Substitutions in a minibinder against an archaeal PUA-like domain protein

The target is the rRNA small subunit methyltransferase F RNA-binding PUA-like domain-containing protein from Candidatus Korarchaeum cryptofilum.

Target sequence: MKEFLEWVKDWFGSEISGVELFPSGKDKIRACSPEAKVEISNVFLRGVYVAKRAPYGFIISIEGSFIIGRSAKRHLVDLSESDFRRWMRGDYIELKLPEKGVYIVRYGEVFAGSGYYDGRVLRNLIPKVRTLEREG

Starting binder sequence: MTLDEAIEEFRRAASSPDADPFERTAAALRVLGAALAQLAFDVVETEDDGTPGLALTSEVLPDGRRLIKVRWRRPGSDDDDDDDGVVTLVQKPQ

Nothing here is measured in an assay; all structures and binding effects are computed predictions.

Trial 1 makes the binder substitutions p.Phe22Glu and p.Trp72Gln. Helical Phe22 touches target Arg85, Met88, Arg89 and Leu132, while Trp72, on a strand, meets target Ile62, Met88 and Arg130. In the prediction, the pair appears detrimental to binding. Glu22 forms salt bridges with target Arg85 and Arg89, but both positions leave target Met88, and Gln72 lacks tryptophan's hydrogen bond to the target backbone. These losses may outweigh the charge pairing. The starting binder remains the working design, which changes only when a trial improves on it.

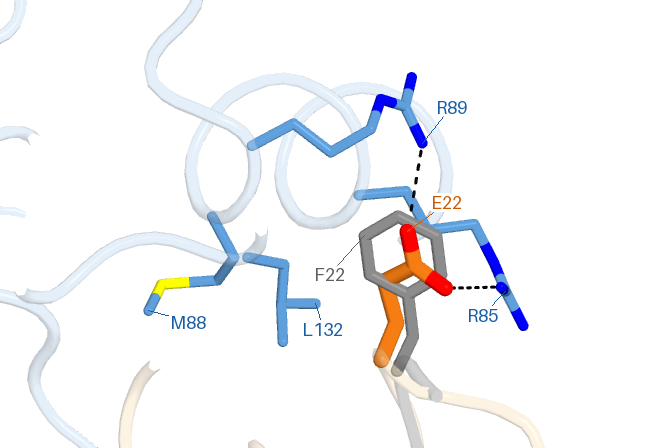
The p.Phe22Glu site, with the old side chain gray, the new one orange, and target Arg85, Met88, Arg89 and Leu132 blue. Each close-up shows one of several predicted models, with close polar atoms joined by dashes; the text follows the consensus of the predictions, so the two can differ.

Trial 2 combines p.Ala26Leu in the second helix with p.Ser77Ala in a loop, where the old residues graze target Val110 and Val129, respectively. Predicted affinity after these substitutions is improved. Leu26 reaches target Tyr107 and Val110, and Ala77 settles against target Lys128 and Val129. Either could help by adding nonpolar contact, and both enter the working design.

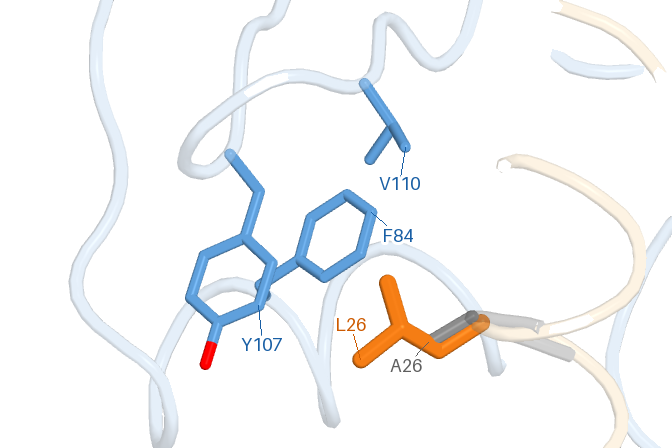
The p.Ala26Leu site with target Phe84, Tyr107 and Val110.

Trial 3 makes p.Leu29Gln and p.Ala37Glu in that helix. Leu29 lies against target Phe66, Phe84, Met88 and Val110; Ala37 brushes target Arg70. The binder is expected to grip about as well as before. Gln29 keeps target Val110 and hydrogen-bonds to the backbone of target Phe111, perhaps offsetting lost hydrophobic contact. Glu37 forms no salt bridge.

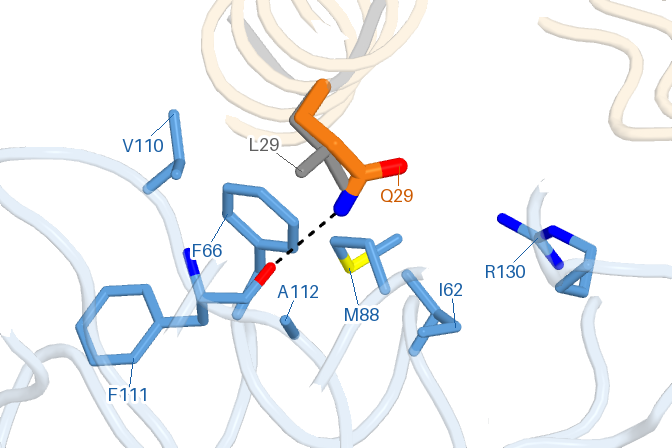
The p.Leu29Gln site with target Phe66, Met88, Val110 and Phe111.

Trial 4 pairs p.Thr25Leu with p.Trp72Asn. Helical Thr25 touches target Met88 and Leu132, and Trp72 hydrogen-bonds to the backbone of target Arg130. As modelled, the pair appears beneficial to binding. Both new residues keep those partners. Leucine plausibly suits the hydrophobic patch better, while asparagine supplies the bond with less bulk. Both are carried forward.

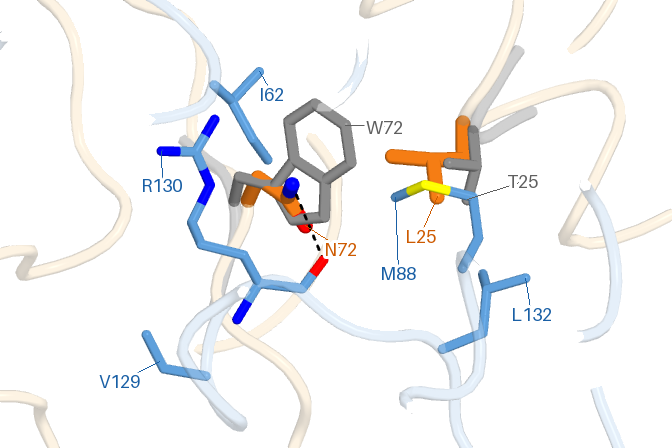
The p.Trp72Asn and p.Thr25Leu sites with target Met88, Arg130 and Leu132.

Trial 5 tests p.Arg65Leu and p.Asp82Trp. Strand residue Arg65 hydrogen-bonds to the target backbone at Glu35 and Lys37, and loop residue Asp82 forms salt bridges with target Lys28 and Lys52. Computed affinity is reduced. Leu65 finds target Val38, but Trp82 only skims the surface, probably a poor exchange for the polar interactions.

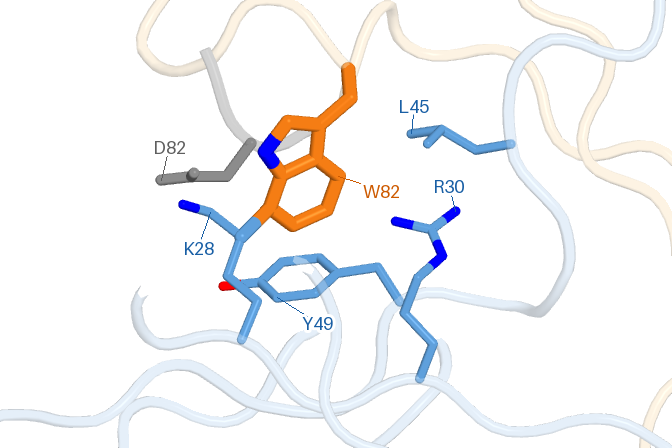
The p.Asp82Trp site with target Lys28, Leu45 and Tyr49, the old binder overlaid on the new pose.

Trial 6 introduces p.Pro21Asp and p.Phe22Thr in the second helix. Pro21 scarcely reaches target Leu132, while Phe22 rests against target Phe84, Arg85 and Leu132. This binder is predicted to grip better. Asp21 forms a salt bridge with target Arg89, and Thr22 hydrogen-bonds to the same arginine while staying against target Phe84 and Arg85. Adding polar partners while retaining packing may explain the gain. Both join the working design.

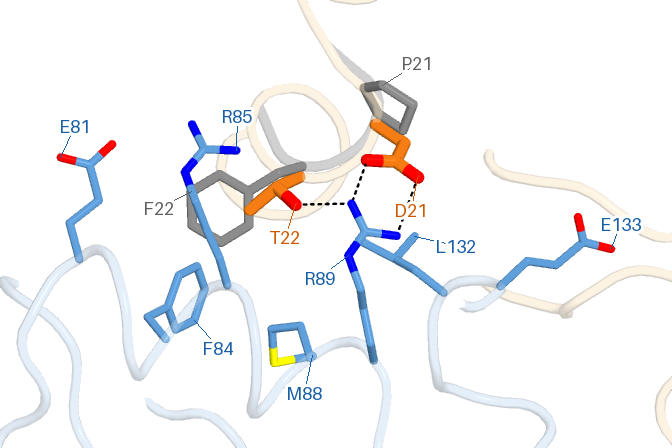
The p.Phe22Thr and p.Pro21Asp sites with target Phe84, Arg85, Arg89 and Leu132.

Trial 7 makes p.Glu45Gln and p.Ser58Val. Loop residue Glu45 has a salt bridge to target Arg46 and a backbone bond to target Phe44; Ser58, on a strand, has no lasting partner. The pair appears inconsequential for predicted binding. Gln45 loses both interactions and Val58 gains none, suggesting that these bonds are dispensable.

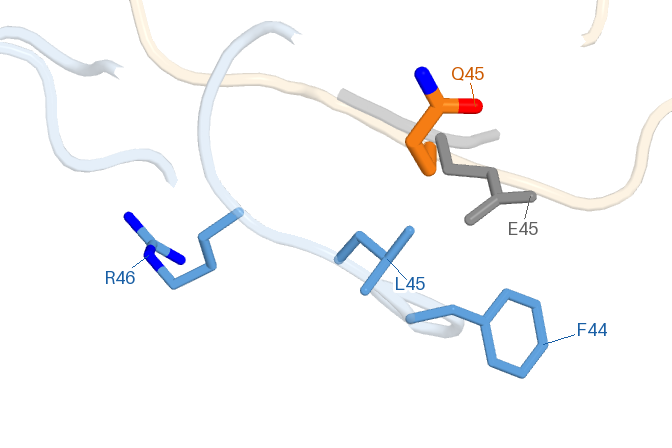
The p.Glu45Gln site with target Phe44, Leu45 and Arg46.

Trial 8 applies p.Glu47Arg and p.Thr51Glu to loop positions without persistent target contact. Predicted affinity is essentially unchanged. Arg47 leans on target Phe44 and Glu51 stays free, so an added contact need not bring a gain.

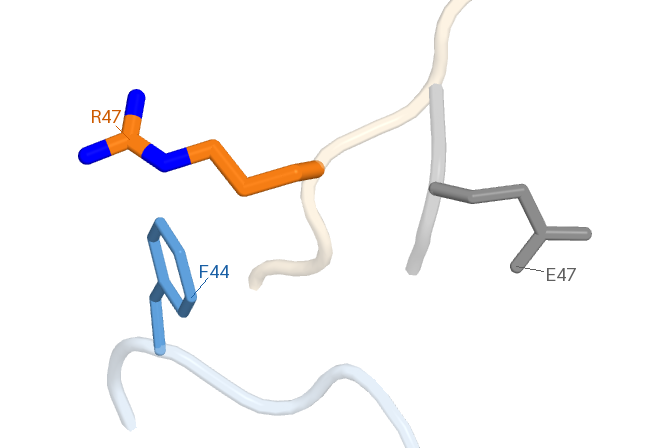
The p.Glu47Arg site with target Phe44, the old binder overlaid on the new pose.

Trial 9 repeats p.Glu47Arg alongside p.Phe41Leu. Loop residue Phe41 nestles among target Val19, Cys32 and Val48, its backbone bonded to target Ser33. The modelled grip is about the same. Arg47 again meets target Phe44. Leu41 keeps the backbone bond and trades target Val48 for Ala31 and Ile67, so this hydrophobic site seems not to require a ring.

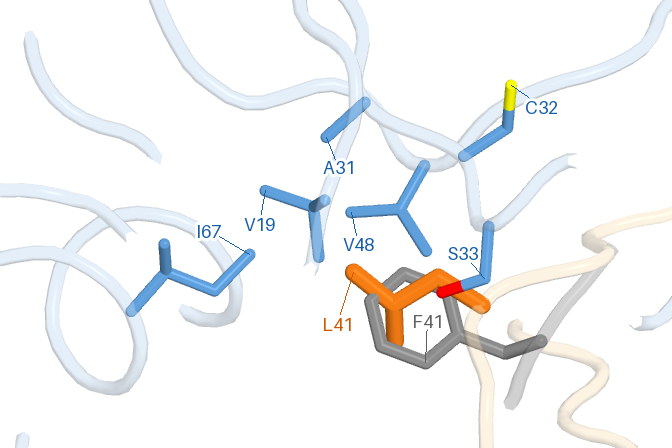
The p.Phe41Leu site with target Val19, Cys32, Ser33, Val48 and Ile67.

Trial 10 combines p.Leu26Phe and p.Val43Lys. Leu26 touches target Phe84, Tyr107 and Val110, and binder Val43, in a loop, lies against target Gly47 and Val48. The combination appears detrimental to computed binding. Phe26 keeps its partners, while Lys43 sits near target Arg30. Repulsion between these positive charges is a likely cause, although neither substitution is tested alone.

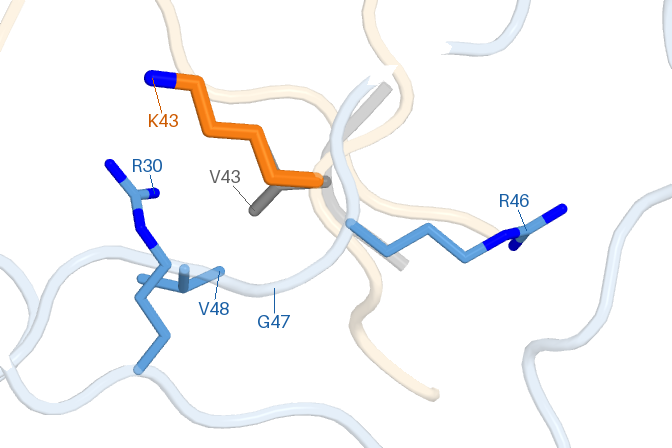
The p.Val43Lys site with target Arg30, Arg46, Gly47 and Val48.

Trial 11 makes p.Arg73Met and p.Ala77Tyr at loop positions that both touch target Val129. This binder is expected to grip far worse. Both new residues retain that contact, but hydrogen bonds from binder Thr22 to target Arg89 and binder Arg74 to target Thr131 disappear. The contacts do not readily explain so large a drop.

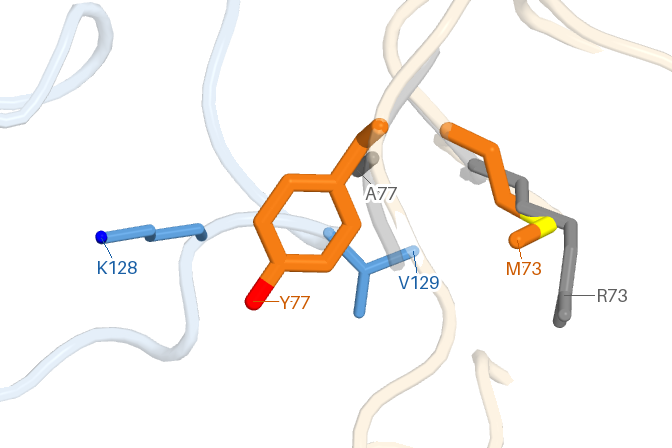
The p.Ala77Tyr and p.Arg73Met sites with target Lys128 and Val129.

Trial 12 tests p.Ala77Glu and p.Asp80Trp in the same loop, where the old residues meet target Val129 and Pro127, respectively. Predicted affinity is reduced. Glu77 keeps its partner, Trp80 finds no stable one, and the contacts of binder Arg74 rearrange. Larger side chains may disturb how this loop sits.

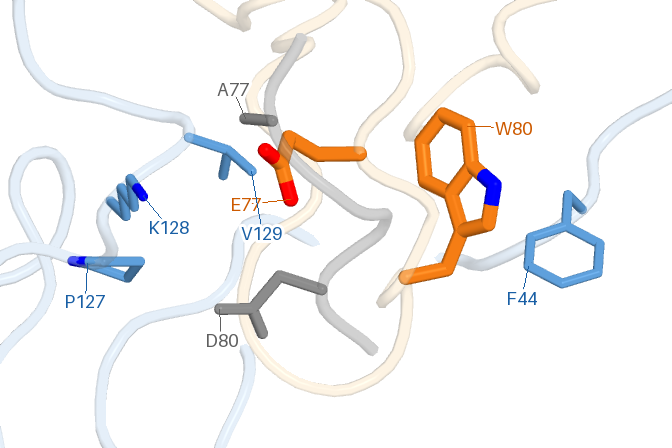
The p.Ala77Glu and p.Asp80Trp sites with target Pro127, Lys128 and Val129.

Trial 13 pairs p.Leu29Val with p.Asn72Ser. Leu29 contacts target Phe66, Phe84 and Val110, while Asn72 rests against target Arg130 and hydrogen-bonds to it. In the model, the pair appears detrimental to binding. Val29 no longer reaches target Phe84, and Ser72 keeps only the hydrogen bond. Both may be too short, though glutamine at 29 also loses Phe84 without an evident penalty.

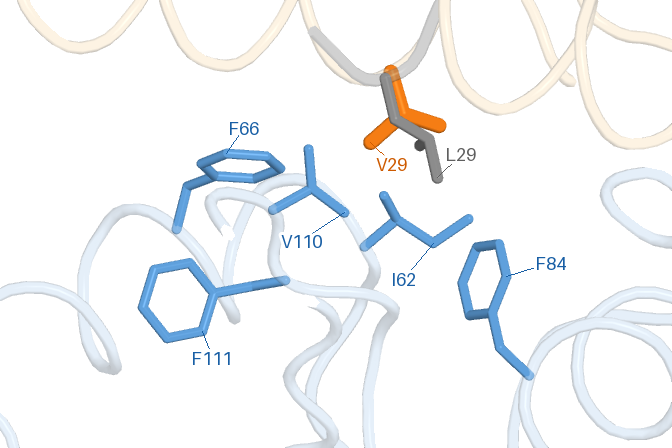
The p.Leu29Val site with target Phe66, Phe84 and Val110.

Trial 14 makes p.Phe41Trp, beside target Val19, Cys32 and Val48, and p.Ala55Ser, at a strand position with no regular partner. Computed affinity is about unchanged. Trp41 adds target Ala31 and Ile67, while Ser55 stays unengaged. The site around position 41 seems to accept hydrophobic groups of quite different sizes.

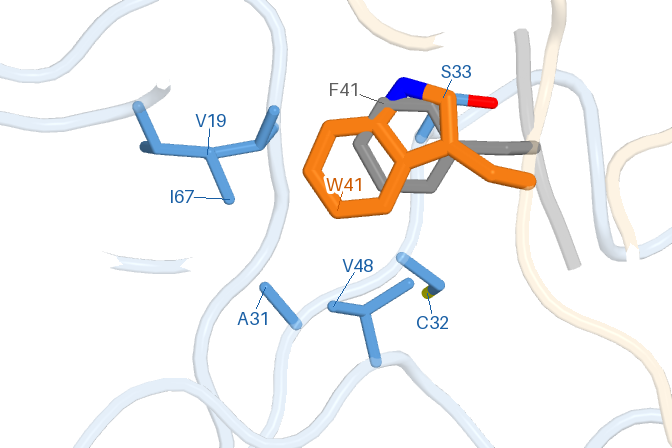
The p.Phe41Trp site with target Val19, Ala31, Cys32, Val48 and Ile67.

Trial 15 introduces p.Asn72Gln and p.Asp83Leu. Both old residues engage target Arg130, loop residue Asp83 through a salt bridge while also touching target Tyr49 and Pro127. The predicted grip is far worse. Gln72 still bonds to the arginine, but Leu83 all but leaves the target. Losing the aspartate probably matters, though glutamine at 72, also present in trial 1, may share the blame.

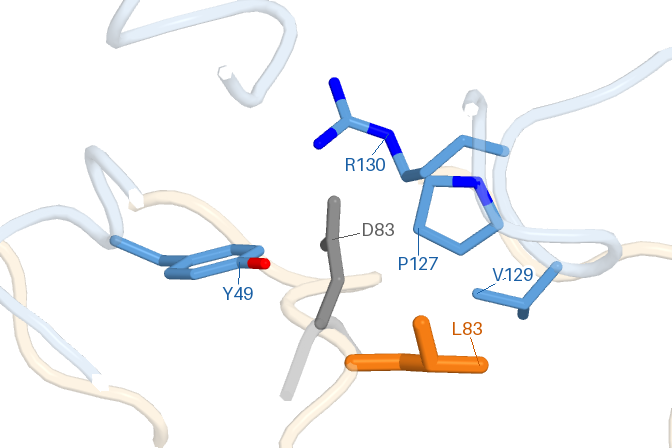
The p.Asp83Leu site with target Tyr49, Pro127, Val129 and Arg130.

Trial 16 combines p.Phe41Tyr and p.Asp82Glu. Phe41 occupies its hydrophobic site, and Asp82 pairs with target Lys28 and Lys52. These substitutions appear detrimental to predicted binding. Tyr41 loses the nonpolar contacts, perhaps because its hydroxyl is costly to bury. The longer Glu82 switches its salt bridging to target Arg30, so conserving charge does not guarantee the same partners.

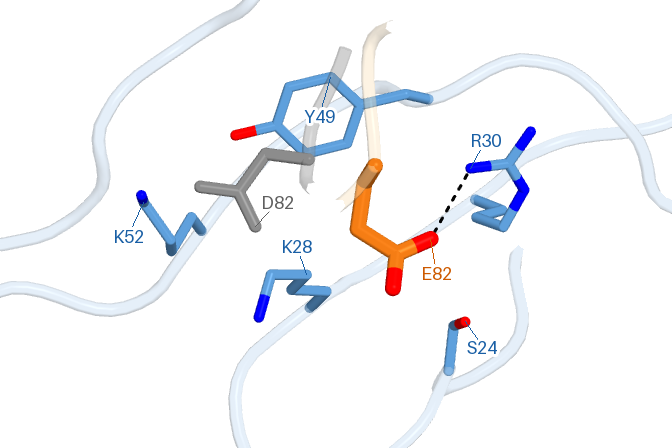
The p.Asp82Glu site with target Lys28, Arg30, Tyr49 and Lys52.

Trial 17 tests p.Leu25Ala and p.Val43Ile. Leu25 covers target Met88 and Leu132; binder Val43 touches target Gly47 and Val48 and shares a backbone bond with target Arg46. Modelled affinity is reduced. Ala25 loses the methionine, Ile43 shifts to target Val38, Val43 and Leu45 without the backbone bond, and binder Asp21 and Thr22 release target Arg89. Either substitution could be unseating its segment.

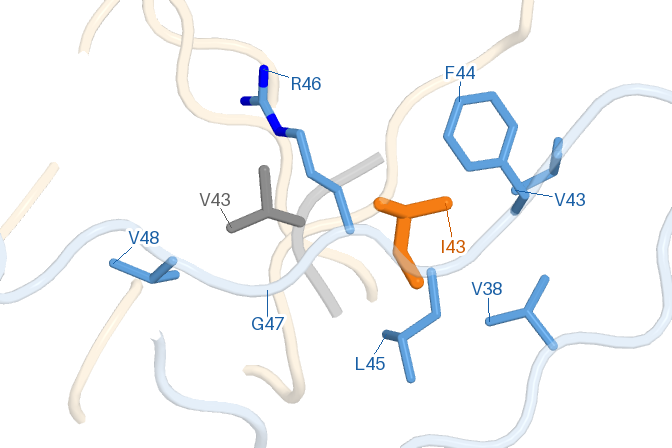
The p.Val43Ile site with target Val38, Val43, Leu45 and Arg46.

Trial 18 makes p.Leu26Trp and p.Asp78Gln. Leu26 meets target Phe84, Tyr107 and Val110, and loop residue Asp78 grazes target Val129. This binder is expected to grip about the same. Both positions keep their partners, suggesting that extra bulk at 26 fits but adds little.

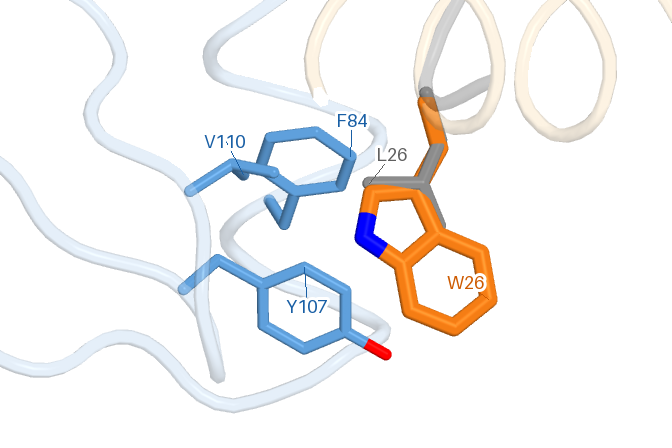
The p.Leu26Trp site with target Phe84, Tyr107 and Val110.

The best design overall is the working design from trial 6, carrying p.Pro21Asp, p.Phe22Thr, p.Thr25Leu, p.Ala26Leu, p.Trp72Asn and p.Ser77Ala. It is predicted to bind far better than the starting binder, with a confidently modelled interface.

Final binder sequence: MTLDEAIEEFRRAASSPDADDTERLLAALRVLGAALAQLAFDVVETEDDGTPGLALTSEVLPDGRRLIKVRNRRPGADDDDDDDGVVTLVQKPQ

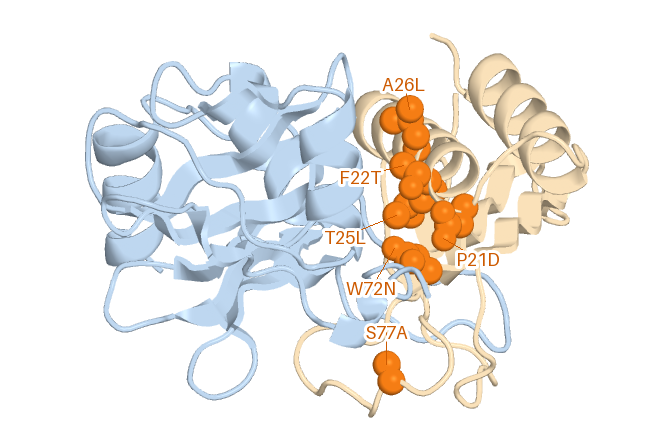
The final complex, with the target pale blue, the binder pale orange, and side chains that differ from the start as orange spheres.

Against this target, the predictions favor a helix with leucines at binder positions 25, 26 and 29, covering target Phe66, Phe84, Met88, Tyr107, Val110 and Leu132. Beside them, binder Asp21 and Thr22 offer polar partners to target Arg89. Tryptophan at 26 and glutamine at 29 are tolerated. In the following loop, binder position 41 suits phenylalanine, leucine or tryptophan, and 43 does best as valine. Farther along, the favored binder has Asn72 against target Arg130, retains Arg73 and Arg74, sets a small alanine at 77 against target Val129, and presents Asp82 and Asp83 to target Lys28, Lys52 and Arg130.

Because the substitutions come in pairs, advice on any single position is an inference. With that caution, the predictions disfavor hydrophobic replacements for the binder's aspartates at 80, 82 and 83, a longer acid at 82, bulk at 77, lysine or isoleucine at 43, tyrosine at 41, glutamine or serine at 72, and shorter side chains at 25 and 29.